Student: The target is a polyketide cyclase from an unclassified Streptomyces, and the binder is a 67-residue miniprotein.

Target sequence: MTTDTIAPAQPRSWTFLDKESGDPLSFTCMPGCVIRHDIVDADQKKHPDDIMCWTRPNGAPRLPVDSRGFPEDVSVLSAHIEVKPLATSMADRLPHVNLEIVEDQHIVGLDPDSLAMVIDVLARQLDALRRTRADLVRLRAEHLGQLAPEGVRR

Starting binder: HSMRFLYRVTAKIMEGYGLLPRRLRRAVRAIYIKLMTGEPITEQDIEDLREARAYLVSQGRKIPSID

In silico complex, binder last:
Amino acid sequence: MTTDTIAPAQPRSWTFLDKESGDPLSFTCMPGCVIRHDIVDADQKKHPDDIMCWTRPNGAPRLPVDSRGFPEDVSVLSAHIEVKPLATSMADRLPHVNLEIVEDQHIVGLDPDSLAMVIDVLARQLDALRRTRADLVRLRAEHLGQLAPEGVRR
Amino acid sequence: HSMRFLYRVTAKIMEGYGLLPRRLRRAVRAIYIKLMTGEPITEQDIEDLREARAYLVSQGRKIPSID
Repeated sequence: MTTDTIAPAQPRSWTFLDKESGDPLSFTCMPGCVIRHDIVDADQKKHPDDIMCWTRPNGAPRLPVDSRGFPEDVSVLSAHIEVKPLATSMADRLPHVNLEIVEDQHIVGLDPDSLAMVIDVLARQLDALRRTRADLVRLRAEHLGQLAPEGVRR
Repeated sequence: HSMRFLYRVTAKIMEGYGLLPRRLRRAVRAIYIKLMTGEPITEQDIEDLREARAYLVSQGRKIPSID
């Protein structure tokens, strides 16, 4: 009894029905998974390839995307780690990242090296945006000077 | 209505996701994630599901009633 008082956190296990055979199949949820498998999967007929486990998405920053003068806040760069424990593809059975670049535009199945490449591309583009901001500051100052020039009319 | 039932209806709406106007797409996607992660479903969420369902039914899709 005393040796069983504190057990390590265990991944939860769930049973569903294979859609083709009707047979019960089981999987073990990954640690940190936030999917409610009791709602999504338990005792339902599903293809094994459709079982997925997710970590909680990162704090998805929101930006005001303007369409014809009517800005709406949309998620950008939201990411979570996914495992598809019964997927046919080995790559999908290993933990991978799904990255939402902007609303509904995803890069799926990123392994660590692929994610690093995406991060490098984004970092370089952030540097380019900083330069664009500097140019914008300069051009706005030049424009305002044209509206109220100082030198000749002092 | 149970969370499992709402999940099944929402999953059915998601099959027609691309036909929805943008506002309803955003609402339904948010509700789908809430159901998958067990977050609370509000009365507004249910109204948005009803509206999305009605829209897709008007487009010829068969989707269980939420009423």

Where do they meet?

Tutor: The target offers a hydrophobic patch around I35, I39, V40 and W54, and an acidic stretch including E72, E100, E103 and D104. The binder faces them with its first two helices. All structures and effects here come from computation, not experiment.

Student: What happens in the opening round, V9I+T37V+R61H?

Tutor: It is predicted to bind more tightly and becomes the reference. In helix 2, T37 only grazes the target's V34 and R36, whereas valine rests against V34. Positions 9 (helix 1) and 61 (a loop) make no lasting contact either way. The binder's R26 also loses an unfavorable approach to the target's R62. No single mutation can take the credit.

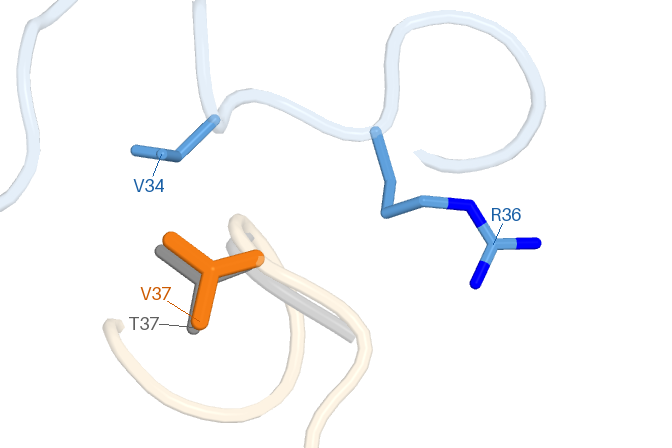
T37V beside the target's V34 and R36, with the old side chain gray, the new one orange and target residues blue. Dashes in these pictures mark polar contacts in a single prediction; the description keeps to bonds found in a majority of the models.

Student: And R29D+L35R, both in helix 2?

Tutor: This variant is predicted to bind far more weakly, with no reliable placement on the target. R29 forms salt bridges with the target's E100 and D104, which would probably repel aspartate. L35, which only brushes the target's R36 and I39, changes too, so the blame may be shared.

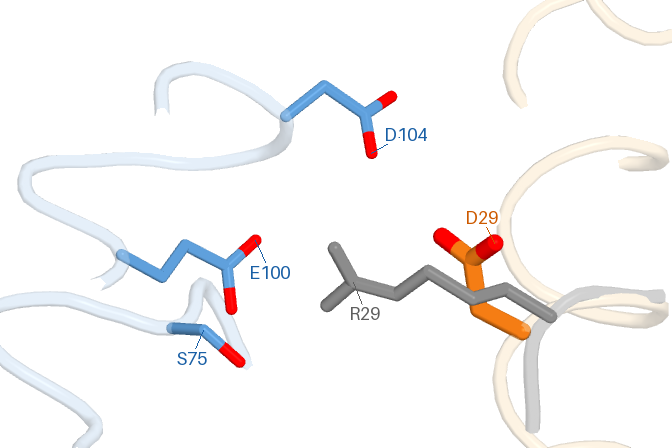
R29D laid onto the earlier design's pose, near the target's S75, E100 and D104.

Student: What about E39P, in a loop?

Tutor: It is predicted to bind more weakly. Uncharged proline loses the glutamate's salt bridge with the target's R56. The binder's K34 and L35 gain backbone hydrogen bonds to the target's R36, and V37 reaches the target's I35, but apparently these do not compensate.

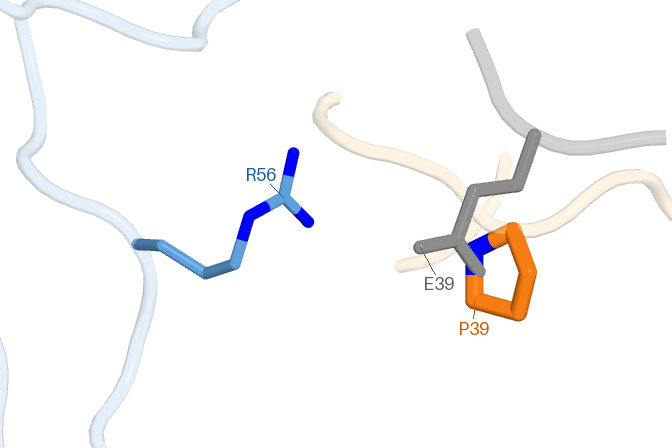
E39P with the target's R56.

Student: How does R8T fare, in helix 1?

Tutor: Weaker binding is predicted. Arginine only skims the target's Q44, and threonine has no lasting contact. The binder's R26 gains packing with the target's V74, while R4 loses it with I39, so the cost may be indirect.

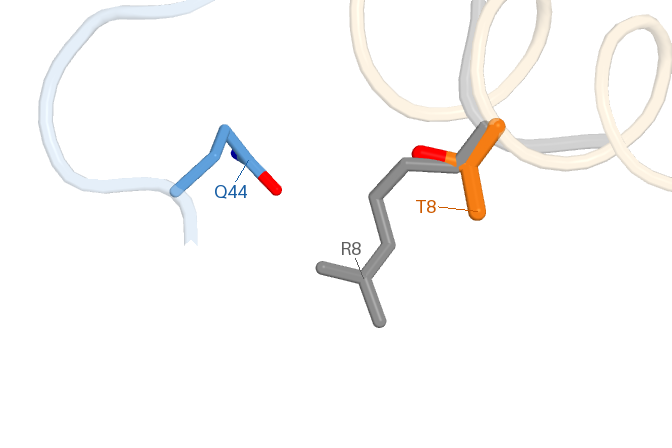
R8T with the target's Q44.

Student: What does R29K do?

Tutor: It is predicted to bind more tightly, and the reference now carries it. Lysine keeps the salt bridges with the target's E100 and D104. Positive charge seems to suit this acidic spot, though the contacts do not explain lysine's advantage.

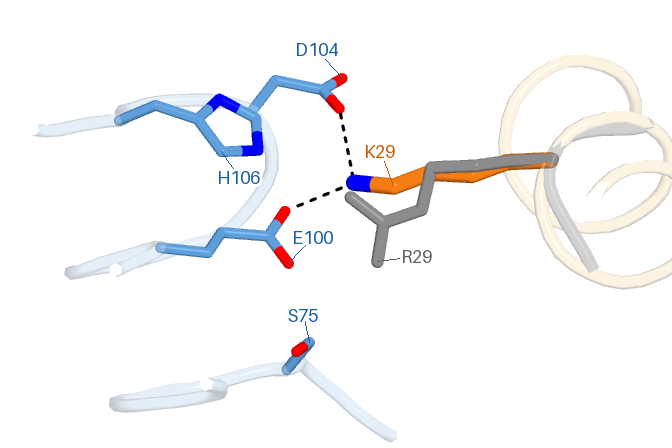
R29K among the target's S75, E100, D104 and H106.

Student: Suppose V37T restores the threonine?

Tutor: Predicted binding is about the same, so valine stays. Here both of these similarly shaped residues lie against the target's V34. That cautions against crediting the first round's gain to valine alone.

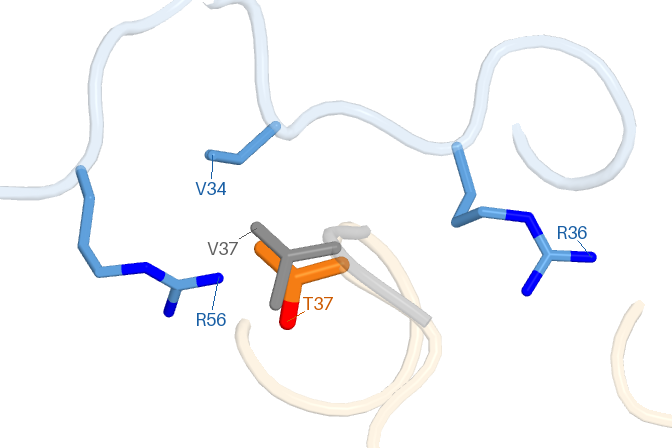
V37T near the target's V34, R36 and R56.

Student: And Y7F, in helix 1?

Tutor: The prediction hardly changes, and the reference keeps tyrosine. Either ring sits against the target's I39 and V40, suggesting that the hydroxyl adds little.

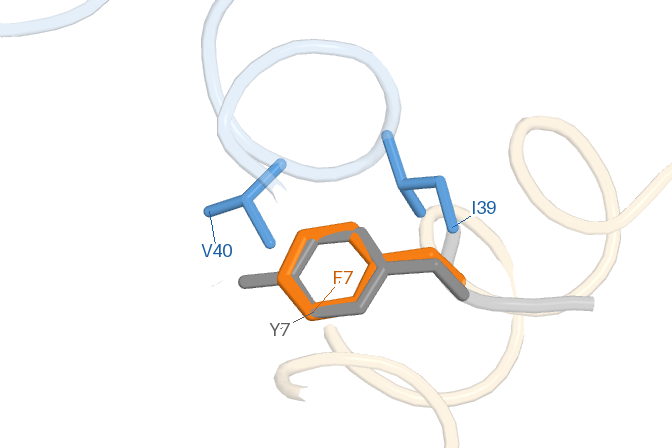
Y7F with the target's I39 and V40.

Student: What comes of I33P+V37T, in helix 2?

Tutor: The pair is predicted to bind more weakly. Threonine still meets the target's V34, but proline loses isoleucine's contact with the target's W54. The binder's R22 also loses its salt bridge to E72. Since V37T alone is neutral, proline is the likelier cause.

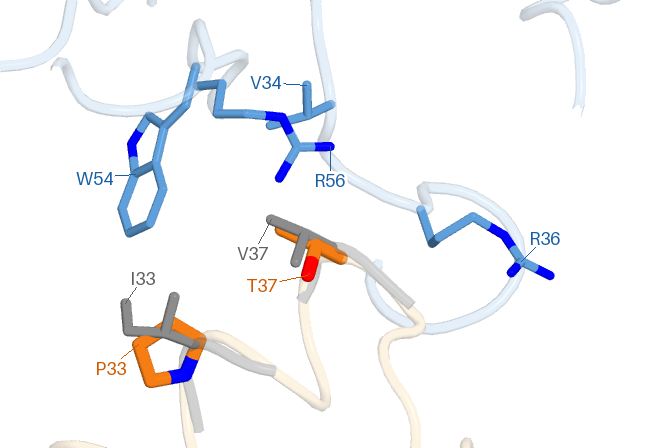
I33P+V37T with the target's V34, R36, W54 and R56.

Student: And I33P by itself?

Tutor: It too is predicted to bind more weakly, which supports that reading. Contact with the target's W54 again disappears. Proline also lacks the backbone NH used in helical hydrogen bonding, so it may disturb helix 2.

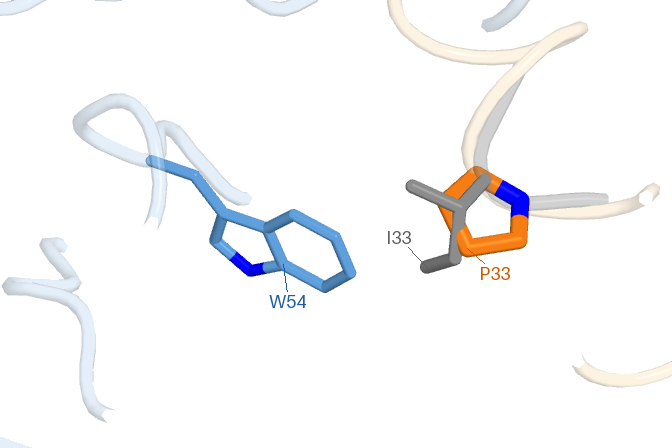
I33P with the target's W54.

Student: What about M3P, at the start of helix 1?

Tutor: Binding is predicted to be much the same, and methionine stays. Proline still touches the target's I39, although the binder's M36 loses contact with the target's I35. Helices generally tolerate proline better in their first turn.

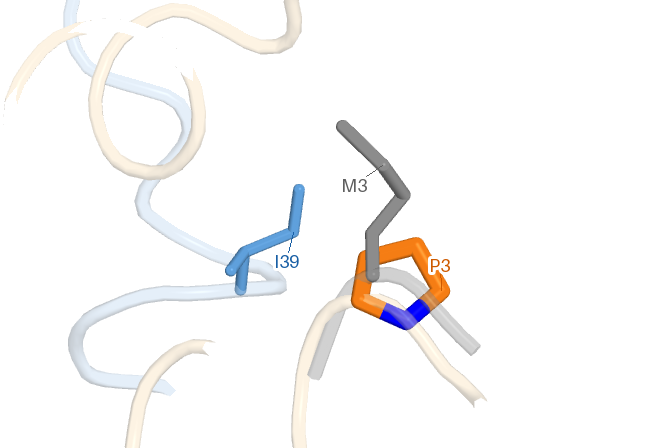
M3P with the target's I39.

Student: How does V37A compare?

Tutor: It is predicted to bind more weakly. Where valine nestles against the target's V34, alanine only grazes V34 and R36. Since threonine is tolerated, this position seems to need bulk more than strict hydrophobicity.

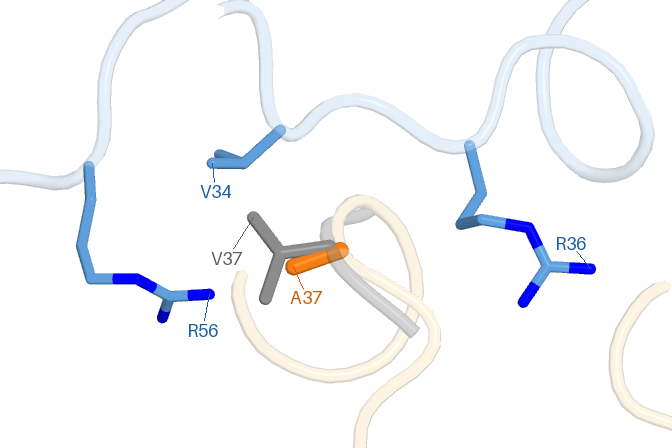
V37A near the target's V34, R36 and R56.

Student: What happens with I33F+K34R, in helix 2?

Tutor: Tighter binding is predicted, and both mutations join the reference. Phenylalanine keeps isoleucine's contact with the target's W54 and extends to P57, both rings that suit an aromatic neighbor. Neither lysine nor arginine at 34 holds a contact. Phenylalanine is thus the plausible contributor, though this round does not isolate it.

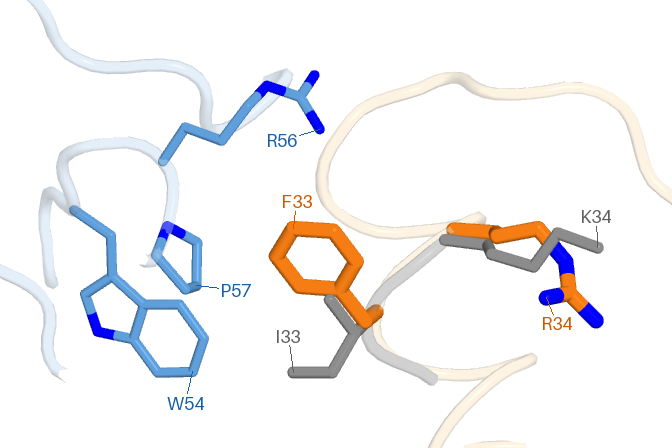
I33F+K34R with the target's W54, R56 and P57.

Student: And M3Y+R8Y+R26H, across both helices?

Tutor: Together they are predicted to bind more weakly. Y3 still meets the target's I39, while Y8 loses the faint touch on Q44. In helix 2, R26 forms salt bridges with the target's E72 and E103 and a hydrogen bond to D73's backbone. Histidine instead hydrogen-bonds to those glutamates and leans on E72 and V74.

The binder's R22 trades its E72 bridge for contacts with the target's V65, S67 and F70, and R4 lets go of D38 and I39. Lost charge pairing may matter, but the mutations cannot be separated.

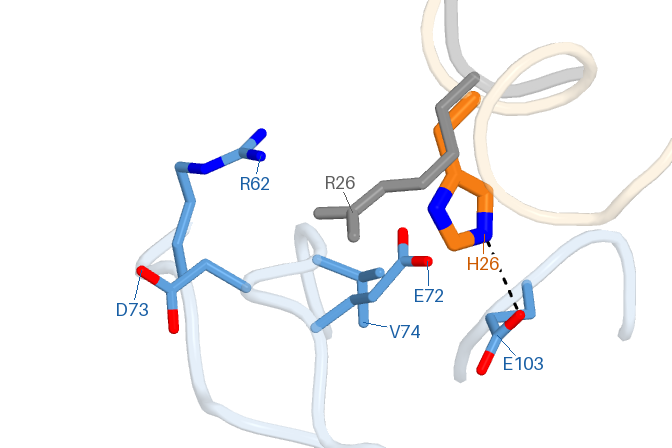
R26H among the target's R62, E72, D73, V74 and E103.

Student: What about R26Y on its own?

Tutor: The model predicts weaker binding. Tyrosine lies against the target's V74 and E103 but gives up arginine's salt bridges and its hydrogen bond to D73. Packing appears to be a poor substitute for charge here.

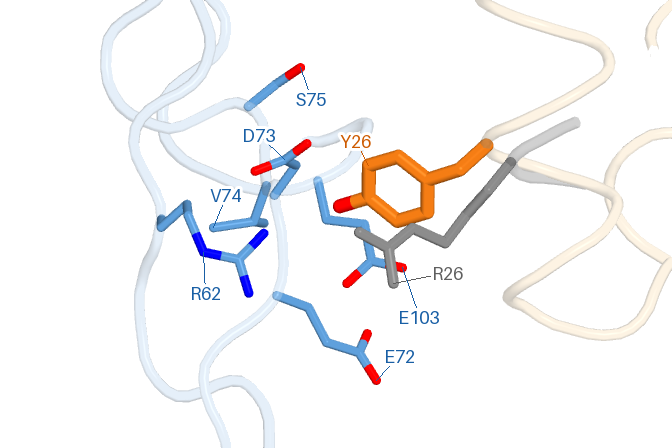
R26Y among the target's R62, E72, D73, V74, S75 and E103.

Student: How does Y17D turn out, in helix 1?

Tutor: It is predicted to bind more weakly. Tyrosine rests against the target's D104 and hydrogen-bonds to it, whereas aspartate, short and like-charged, makes no lasting contact. The binder's R22 also loses its E72 bridge, and R26 shifts its packing from E103 to E72 and releases D73's backbone.

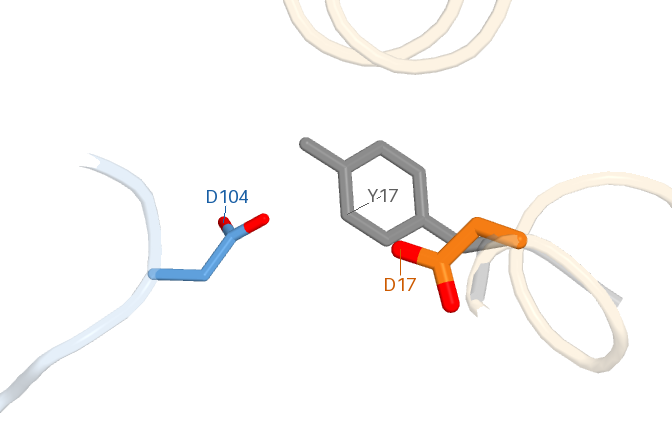
Y17D with the target's D104.

Student: And R4D+R8Y, both in helix 1?

Tutor: Predicted binding is far weaker. R4 hydrogen-bonds to the backbone of the target's D38 and A42 and lies along I39. Aspartate cannot donate those bonds and only brushes I39. Y8 misses the target's Q44, and the binder's R22 loses its E72 bridge while R26 settles against E72. Losing R4 probably matters most, but neither mutation appears alone.

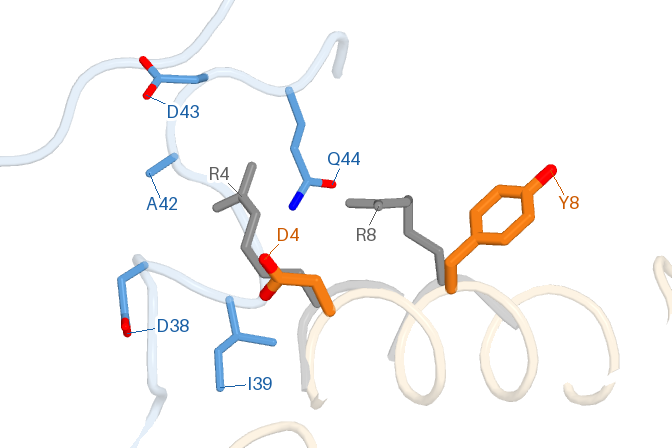
R4D+R8Y with the target's D38, I39, A42, D43 and Q44.

Student: What does Y17K+R26G do?

Tutor: It is predicted to bind more weakly. Lysine replaces tyrosine's contacts with a salt bridge to the target's D104, but glycine loses arginine's hold on E72, D73 and E103 and may loosen the helix. Whether Y17K would help alone remains open.

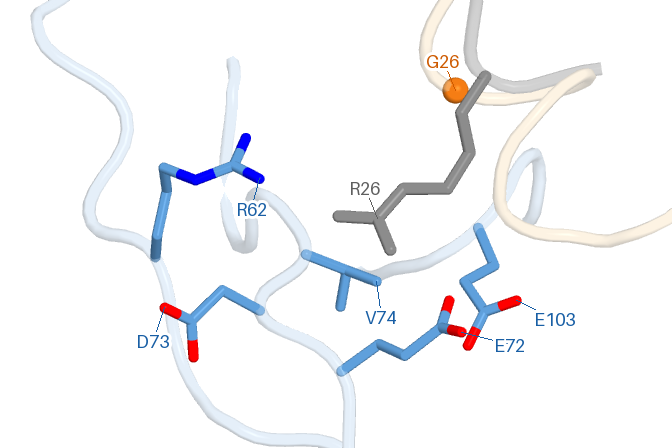
R26G near the target's R62, E72, D73, V74 and E103.

Student: Which design comes out best overall?

Tutor: The reference carrying V9I+R29K+I33F+K34R+T37V+R61H. It is predicted to bind far more tightly than the starting design, with a confidently modelled interface.

Final binder: HSMRFLYRITAKIMEGYGLLPRRLRRAVKAIYFRLMVGEPITEQDIEDLREARAYLVSQGHKIPSID

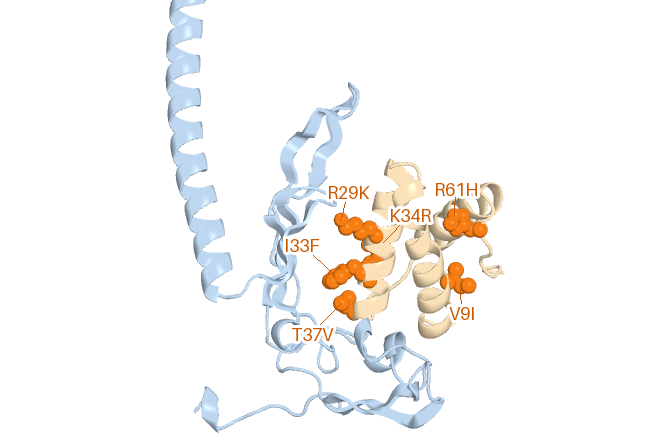
The final complex, with the target pale blue, the binder pale orange and side chains that differ from the start as orange spheres.

Student: So what does this target want from a binder?

Tutor: Along the acidic stretch, the predictions favor positive side chains: the binder's R22 and R26 for the target's E72 and E103, and lysine at 29 for E100 and D104, with Y17 also engaging D104. At the hydrophobic patch, they favor an aromatic ring at 7 for the target's I39 and V40, valine or threonine at 37 for V34, and a large hydrophobic residue at 33, probably phenylalanine, for W54 and P57. The binder's M36, never varied, covers the target's I35, V40 and W54, while position 3 seems permissive.

They also favor keeping the binder's R4 for the backbone of the target's D38 and A42, E39 for the target's R56, and R8 despite its faint contact. They disfavor aspartate at 17, tyrosine at 26, proline at 33 or 39, and alanine at 37. Aspartate at 4 or 29 and histidine or glycine at 26 also look best avoided, though those appear only alongside other mutations.